# Side-chain swaps in a nanobody directed at ribosomal protein uL29

The starting design was a 113-residue nanobody modelled against a largely helical surface of large ribosomal subunit protein uL29 from the Parcubacteria group.

Target sequence: MWIRIICIAMKIKELREKTENELKAALKENREKLRQMKFSLAANQLKNSREISKVKKNIAQILTLLQEKIPEGK

Starting nanobody: DVQLVESGGGLVQPGGSLRLSCAASESIDDFYLDAWYRQGPGEQRELVAVIIDDDFTYYADSVKGRFTISRDNAKNMVYLLMSNLRPEDTAVYYCNRDGERPWGQGTQVTVSS

Modelled complex:
């Protein structure tokens, strides 16, 4: 059985418009999606593993932008 | 709670190298994301490098080509190998996974002639 998981690469431009709270929510969502995709891959149910790399890139970009939005001293 | 302990900092001359280490107390996790951050004097903390699993790395433009993040899963250790160091790399370096966990004390890297 094949599980179709669609991952949309997030554009940096759209991420910069998000608030700190929205970025934290996006981070949580992408980490959960990565967990689900890795689980499906281990069960040989993920057809296109390139989607995993897109989620990893999203996570890295979100982490970068979060540091830009966090007030000094935090 | 995960406890992350940074080590390996020191005073080096420009062009030198250092390897930073991050020891984690976390035992088991189905998610392998680790990151290094740094904060220079009077500066905002910035992301330096990310490693996810064994096959994805990401670097800030300012360190790309000079720094290498790696992980030893058997020892639960994360490393940052810094080469060709410059004065602007002077900072306290921190390891963290997602920035939401408590920050450790960090390890000071000073690059000065």
């Amino acid at each position: 059985m094949w599980i179709r998981i669609i991952c949309i690469a997030m554009k940096i431009k759209e991420l910069r418009e998000k608030t700190e709270n929205e970025l934290k929510a996006a981070l949580k969502e992408n980490r959960e999606k990565l967990r689900q995709m890795k689980f499906s891959l281990a069960a040989n149910q993920l057809k296109n593993s390139r989607e995993i790399s897109k989620v990893k890139k999203n996570i890295a970009q979100i982490l970068t932008l979060l540091q830009e939005k966090i007030p000094e001293g935090k | 709670d995960v406890q992350l302990v940074e080590s390996g900092g020191g005073l080096v001359q420009p062009g030198g190298s250092l390897r930073l280490s991050c020891a984690a107390s976390e035992s088991i996790d189905d998610f392998y994301l680790d990151a290094w951050y740094r904060q220079g004097p009077g500066e905002q903390r910035e992301l330096v490098a990310v490693i996810i699993d064994d096959d994805f790395t990401y670097y800030a433009d300012s360190v790309k080509g000079r720094f290498t993040i790696s992980r030893d899963n058997a020892k639960n250790m994360v490393y940052l190998l810094m080469s060709n160091l410059r004065p602007e790399d002077t900072a306290v370096y921190y390891c963290n996974r997602d920035g939401e966990r408590p920050w450790g004390q960090g390890t000071q890297v000073t690059v000065s002639s």

Every structure and binding outcome described here was computed rather than measured. Numbering runs sequentially along each chain, not by an antibody scheme, and residues belong to the binder unless marked as the target's.

In CDR1, D30 and F31 lay against target R31, L34, R35 and K38. In CDR2, I52, F56 and Y58 covered target K56, K57, I59 and A60, while D53 and D55 paired with target lysines. D98 in CDR3 formed a salt bridge with target R31, and framework residues Y37, Q44, R45 and L47 met the target between L63 and I70.

## R97K

The predicted affinity of the R97K variant, set against the starting design, came out ahead. Both arginine and lysine at this CDR3 position only grazed target L63, so direct contacts did not explain the gain, although L33 newly settled against target I59. This variant became the running best.

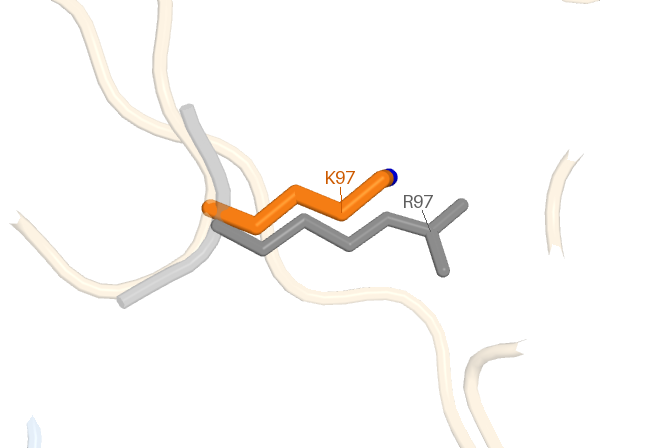
R97K is shown with the old side chain gray and the new one orange, and no target residue (blue in close-ups) near enough to draw. In every panel, a dashed line is a polar contact in that particular model; the text follows the consensus of the predictions, so the two can differ.

## D55Q

Once D55Q was made, the binder was predicted to grip the target more loosely than the running best did. The neutral amide gave up this CDR2 position's salt bridge with target K56 and found no lasting partner, suggesting that the charge mattered. D55 was retained.

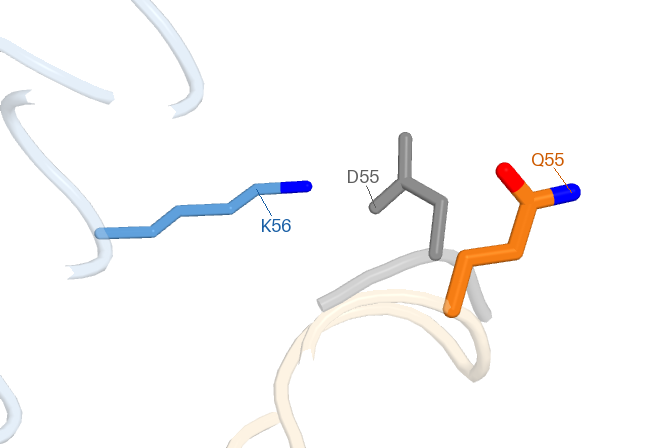
D55Q is shown beside target K56.

## D53G

With D53G engineered in, the binder was modelled as a far looser partner. The CDR2 aspartate had formed salt bridges with target K38 and K56, whereas glycine scarcely reached the latter. Losing an acid between these lysines probably caused much of the drop, and the swap was discarded.

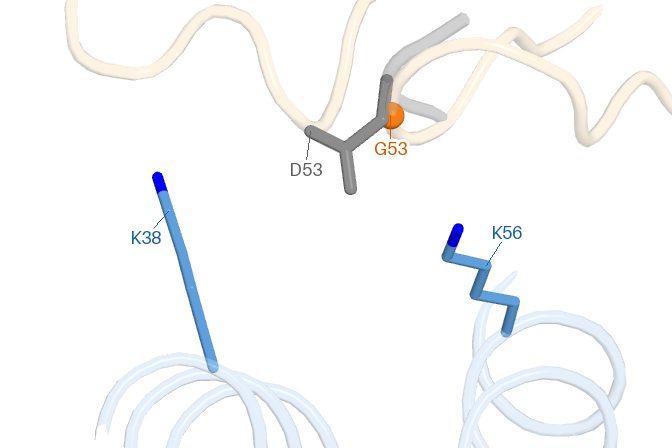
D53G is shown with target K38 and K56.

## F56G and Y58W

Together, F56G and Y58W greatly hindered predicted binding and were dropped. In CDR2, F56 had rested on target K56 and K57, and Y58 on target A60 and Q61. The variant could not be placed reliably, and the effects of removing one ring and enlarging the other could not be separated.

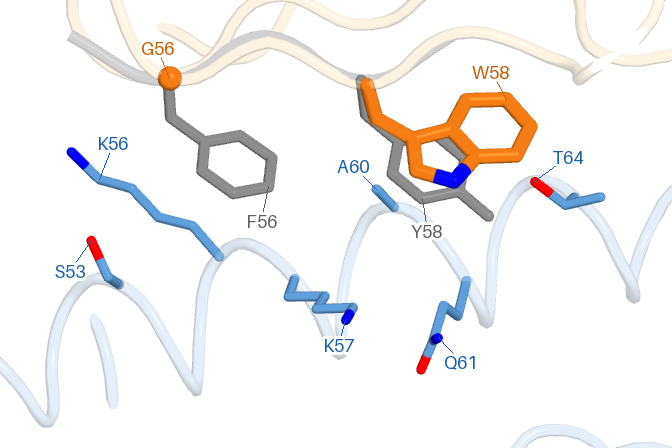
F56G and Y58W are overlaid on the earlier pose, near target K56, K57, A60 and Q61.

## Y58E and R101G

The computed affinity of the Y58E and R101G variant came out far behind the running best. Glutamate kept tyrosine's contact with target A60, lost target Q61 and gained a salt bridge to target K57. Position 101 in CDR3 had no stable partner either way. Elsewhere, D30 released target R35, and R45 lost its hydrogen bond to target Q67. The new charge pair apparently did not compensate, and neither swap was kept.

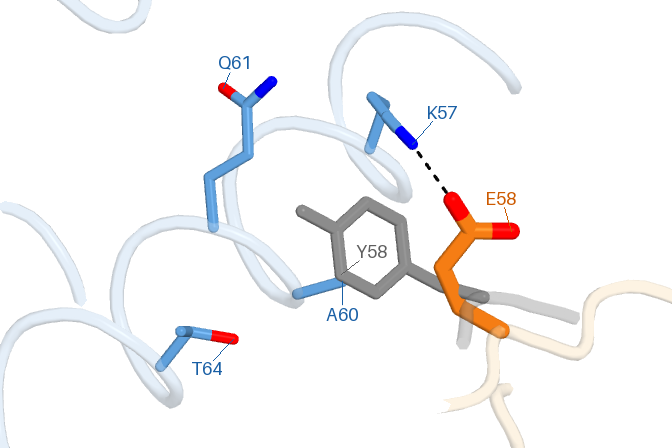
Y58E is shown with target K57, A60, Q61 and T64.

## E100F

Once E100F was made, the binder was expected to grip about as tightly as the running best. The CDR3 glutamate had only brushed target K24, while phenylalanine lay against target K24, L27 and L66. W103 lost contact with target Q67, perhaps offsetting the added nonpolar packing. The swap was not adopted.

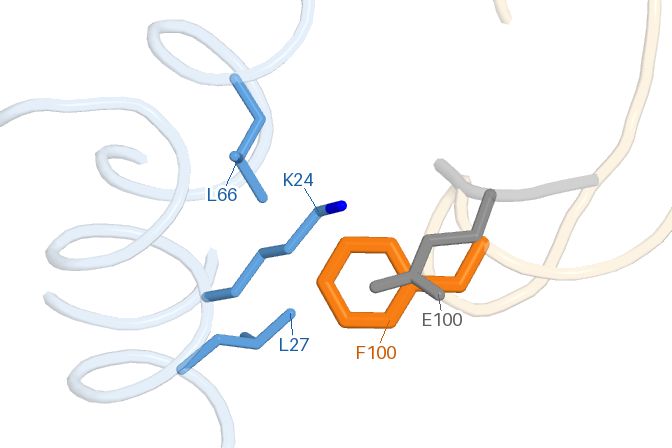
E100F is shown with target K24, L27 and L66.

## D98F and E100W

With D98F and E100W built in, the target was predicted to find the binder a much looser partner. Bulky aromatics replaced CDR3 acids that had paired with target R31 and skimmed target K24. No dependable pose emerged to show which swap was responsible, and both were set aside.

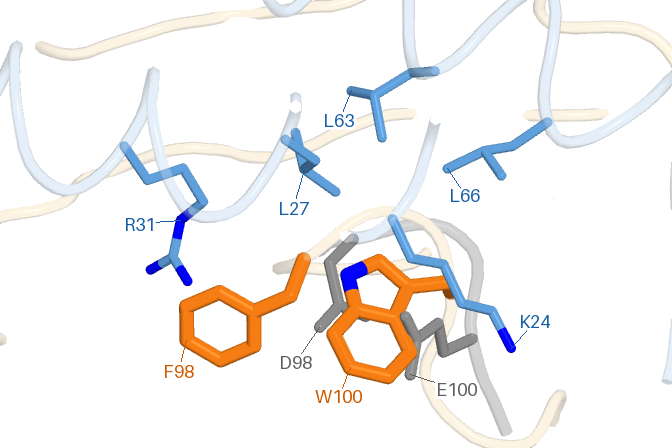
D98F and E100W are shown with target K24, L27, R31, L63 and L66.

## D98P and G99F

For this binder, D98P with G99F hindered modelled binding. Proline traded the salt bridge to target R31 for contact with target L63. Phenylalanine traded glycine's backbone hydrogen bond to target Q67 for packing against target L27, L63, L66 and I70. Although E100 took over the salt bridge, Q44 and R45 also lost hydrogen bonds to target Q67, which may have outweighed the hydrophobic gains. The running best was unchanged.

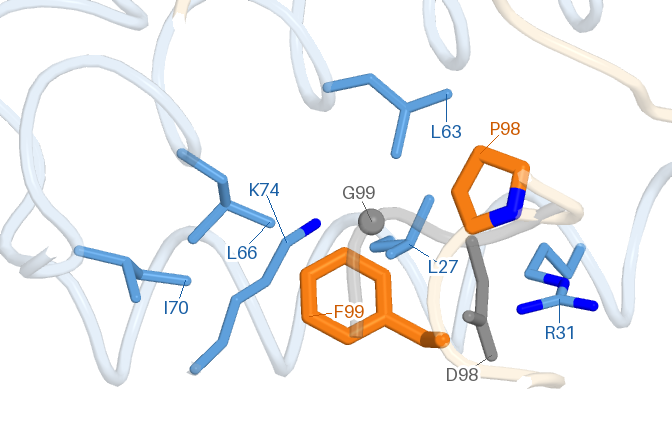
D98P and G99F are shown near target L27, R31, L63, L66 and I70, with the old binder overlaid on the new pose.

## F56W

In predicted affinity, the F56W variant fell far behind the running best. Tryptophan preserved the packing against target K56 and K57, reached target A60 and hydrogen-bonded to target S53. However, V50 parted from target L63 and Y58 from target Q61, suggesting that the larger ring displaced its neighbours. F56 stayed.

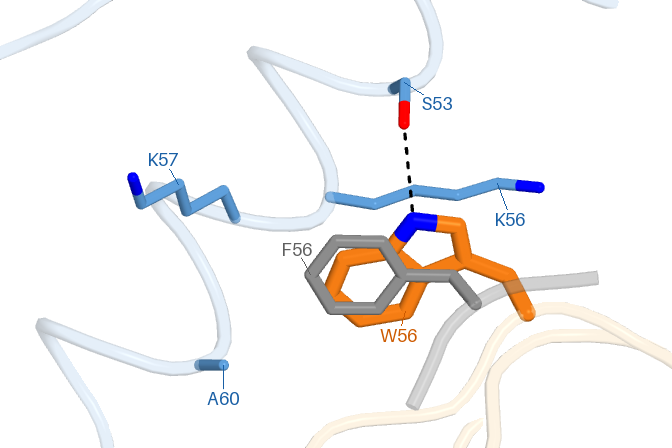
F56W is shown with target S53, K56, K57 and A60.

## F31L and L33I

Once F31L and L33I were made, the binder was predicted to grip more tightly than the running best. In CDR1, leucine kept contact with target R31 and L34 and exchanged target K38 for R35. Isoleucine kept target I59 and added target R31. These aliphatic side chains may have fitted the helical surface better, even though D30 and D98 lost salt bridges to target R35 and R31, respectively. Neither swap was tested alone, and both joined R97K in the new running best.

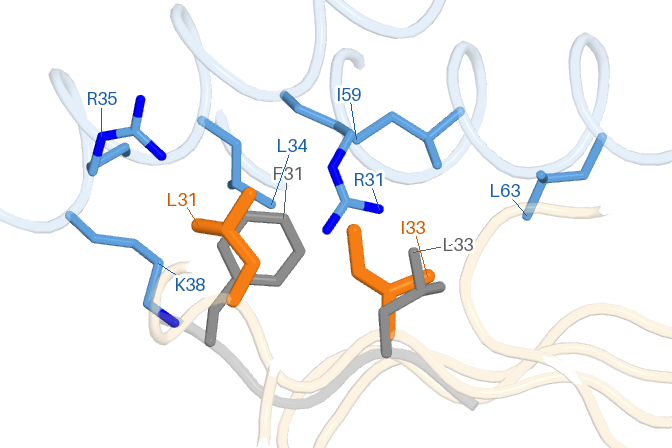
F31L and L33I are shown with target R31, L34, R35, K38 and I59.

## I33S

Engineering in I33S yielded a far looser predicted partner. Isoleucine had nestled against target R31 and I59, but the small, polar serine only grazed target R31 and L63. Binder L31 also lost its hold on target R31 and L34, so nonpolar bulk at position 33 probably supported the surrounding loop. I33 was retained.

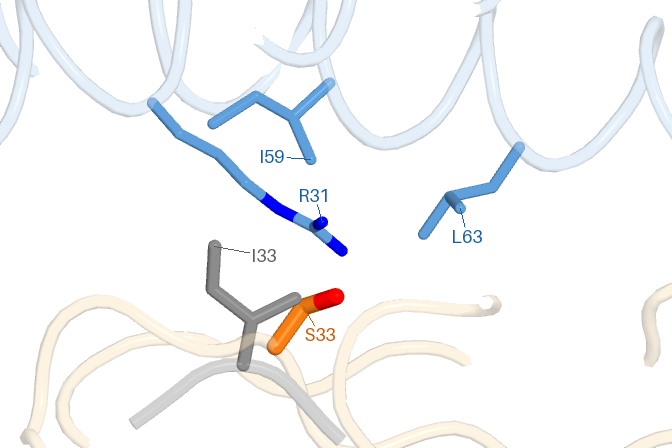
I33S is shown with target R31, I59 and L63.

## D30N and D55E

The pair D30N and D55E strongly hindered computed binding and was discarded. N30 preserved the backbone hydrogen bond to target K38, and E55 the salt bridge with target K56. One swap removed a charge and the other lengthened a side chain, but the contacts did not explain the loss.

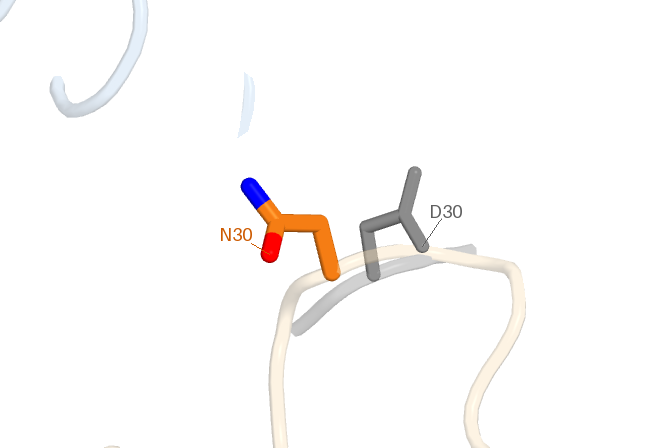
D30N is shown with no target residue near enough to draw.

## I52Y

The modelled affinity of the I52Y variant came out far behind the running best. Isoleucine in CDR2 had sat against target K56 and I59, and with tyrosine no convincing complex was obtained. The site may have been too snug for a phenol ring, and I52 stayed.

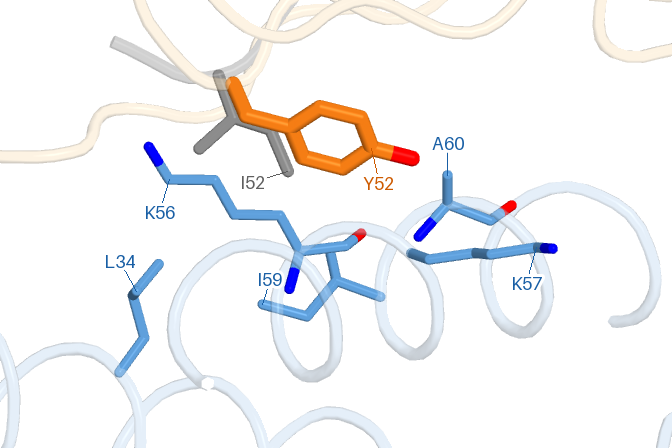
I52Y is overlaid on the earlier pose, near target L34, K56 and I59.

## I33Q and I52Y

Once I33Q and I52Y were made, the binder was expected to grip far more loosely than the running best. Both replaced isoleucines that had touched target I59, and the variant had no trustworthy placement. Because I52Y alone had already done similar damage, the effect of the polar glutamine remained unknown. Neither was kept.

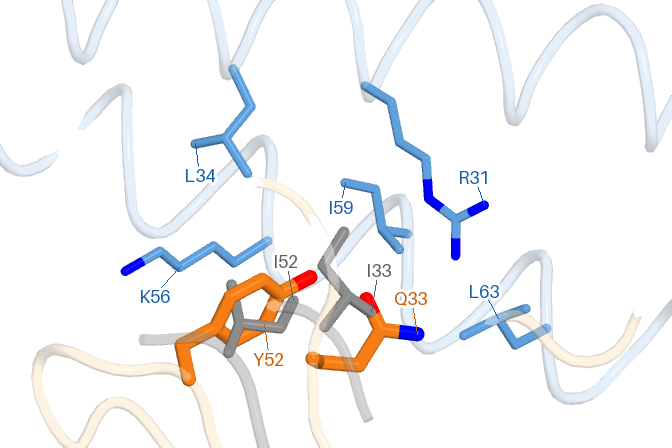
I33Q and I52Y are shown with target R31, L34, K56, I59 and L63.

## L31F and Y58H

With L31F and Y58H introduced, the binder was a looser partner in the predictions. The restored phenylalanine held none of leucine's contacts with target R31, L34 and R35, and the smaller histidine kept target A60 but lost target Q61. D98 replaced D29 in pairing with target R31. Reduced packing at either swapped position could have contributed, and both swaps were dropped.

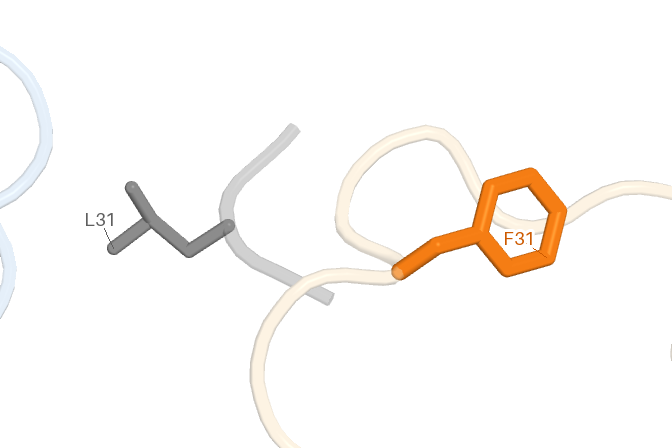
L31F is shown with the old binder overlaid on the new pose and no target residue near enough to draw.

## I33V and I52T

For this binder, I33V with I52T severely hindered predicted binding. The isoleucines had together covered target R31, K56 and I59. Both replacements were smaller, and threonine more polar, so the patch may have been underfilled, although no reliable pose was available to show this. The running best stood.

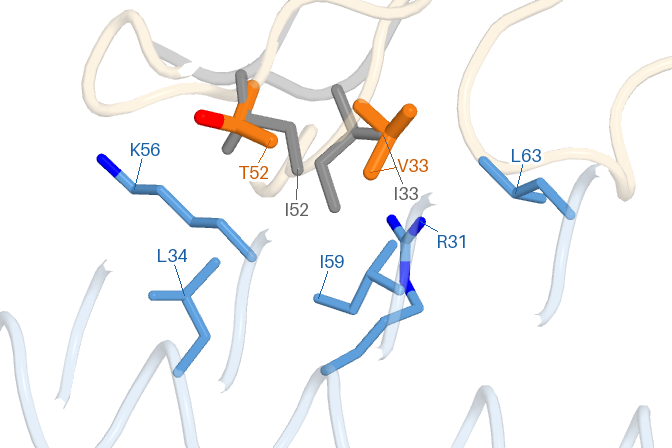
I33V and I52T are overlaid on the earlier pose, near target R31, K56 and I59.

## I52F

Set against the running best, the predicted affinity of the I52F variant came out far behind. Phenylalanine still touched target K56 and I59, and D30 regained target R35. Yet I33, V50 and Y58 lost contact with target R31, A60 and Q61, respectively, suggesting that position 52 needed the shape of isoleucine as well as its hydrophobicity. The swap was rejected.

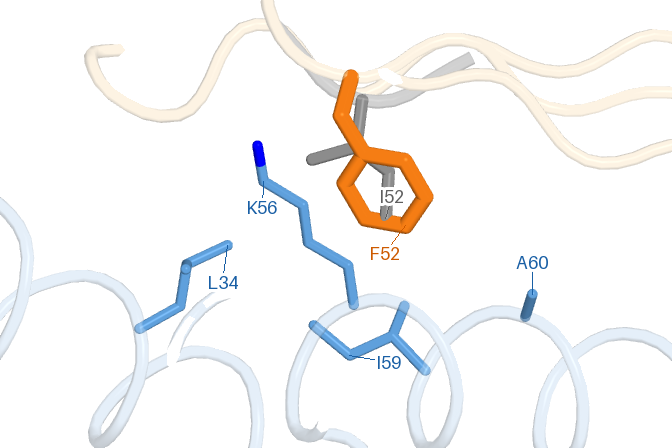
I52F is shown with target L34, K56, I59 and A60.

## D55G

Once D55G was made, the binder was computed to grip far more loosely than the running best. The salt bridge with target K56 vanished, and a new contact between R101 and target K74 did not make up for it. Added loop flexibility may explain why glycine fared worse than glutamine. D55 was retained.

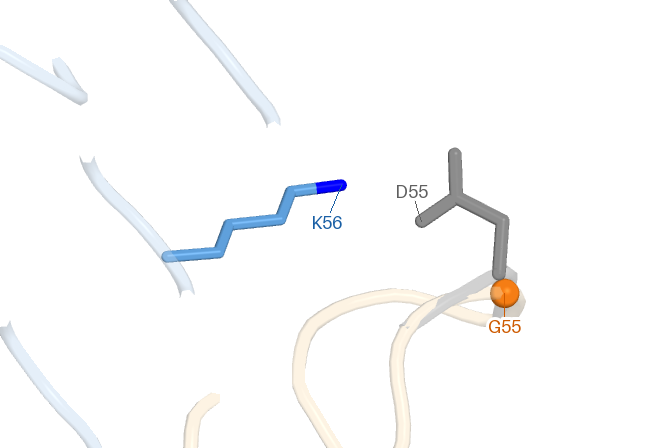
D55G is shown beside target K56.

## The design carrying F31L, L33I and R97K

The best design overall combined F31L, L33I and R97K. It was predicted to bind far better than the starting nanobody, with moderate confidence in its modelled interface.

Final nanobody: DVQLVESGGGLVQPGGSLRLSCAASESIDDLYIDAWYRQGPGEQRELVAVIIDDDFTYYADSVKGRFTISRDNAKNMVYLLMSNLRPEDTAVYYCNKDGERPWGQGTQVTVSS

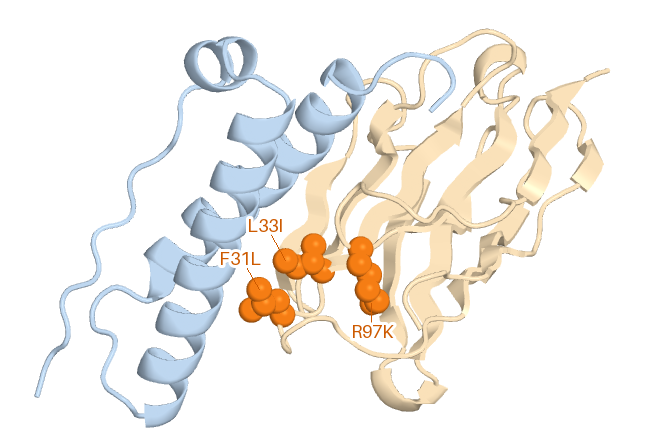
The final complex is shown with the target pale blue, the binder pale orange and the F31L, L33I and R97K side chains as orange spheres.

The predictions favored medium-sized aliphatic side chains at binder positions 31, 33 and 52, namely leucine, isoleucine and isoleucine, against target L34, I59 and the nonpolar stems of nearby basic residues. Around this core they favored aspartates, with D53 and D55 meeting the target's K38 and K56 patch. F56 and Y58 supplied aromatic cover around target A60, and lysine was preferred to arginine at position 97 for reasons that remained unclear. D29 paired with target R31 and R35, and Y37, Q44, R45 and W103 surrounded target Q67, although none of these residues was varied.

The predictions disfavored aromatic rings at position 52, tryptophan at 56, serine at 33 and loss of the acid at 53 or 55. Adding aromatics to CDR3 brought no predicted benefit, even where they reached the target's leucines. The models generally favored a close fit of modest side chains over extra bulk that gained contacts at the expense of existing ones.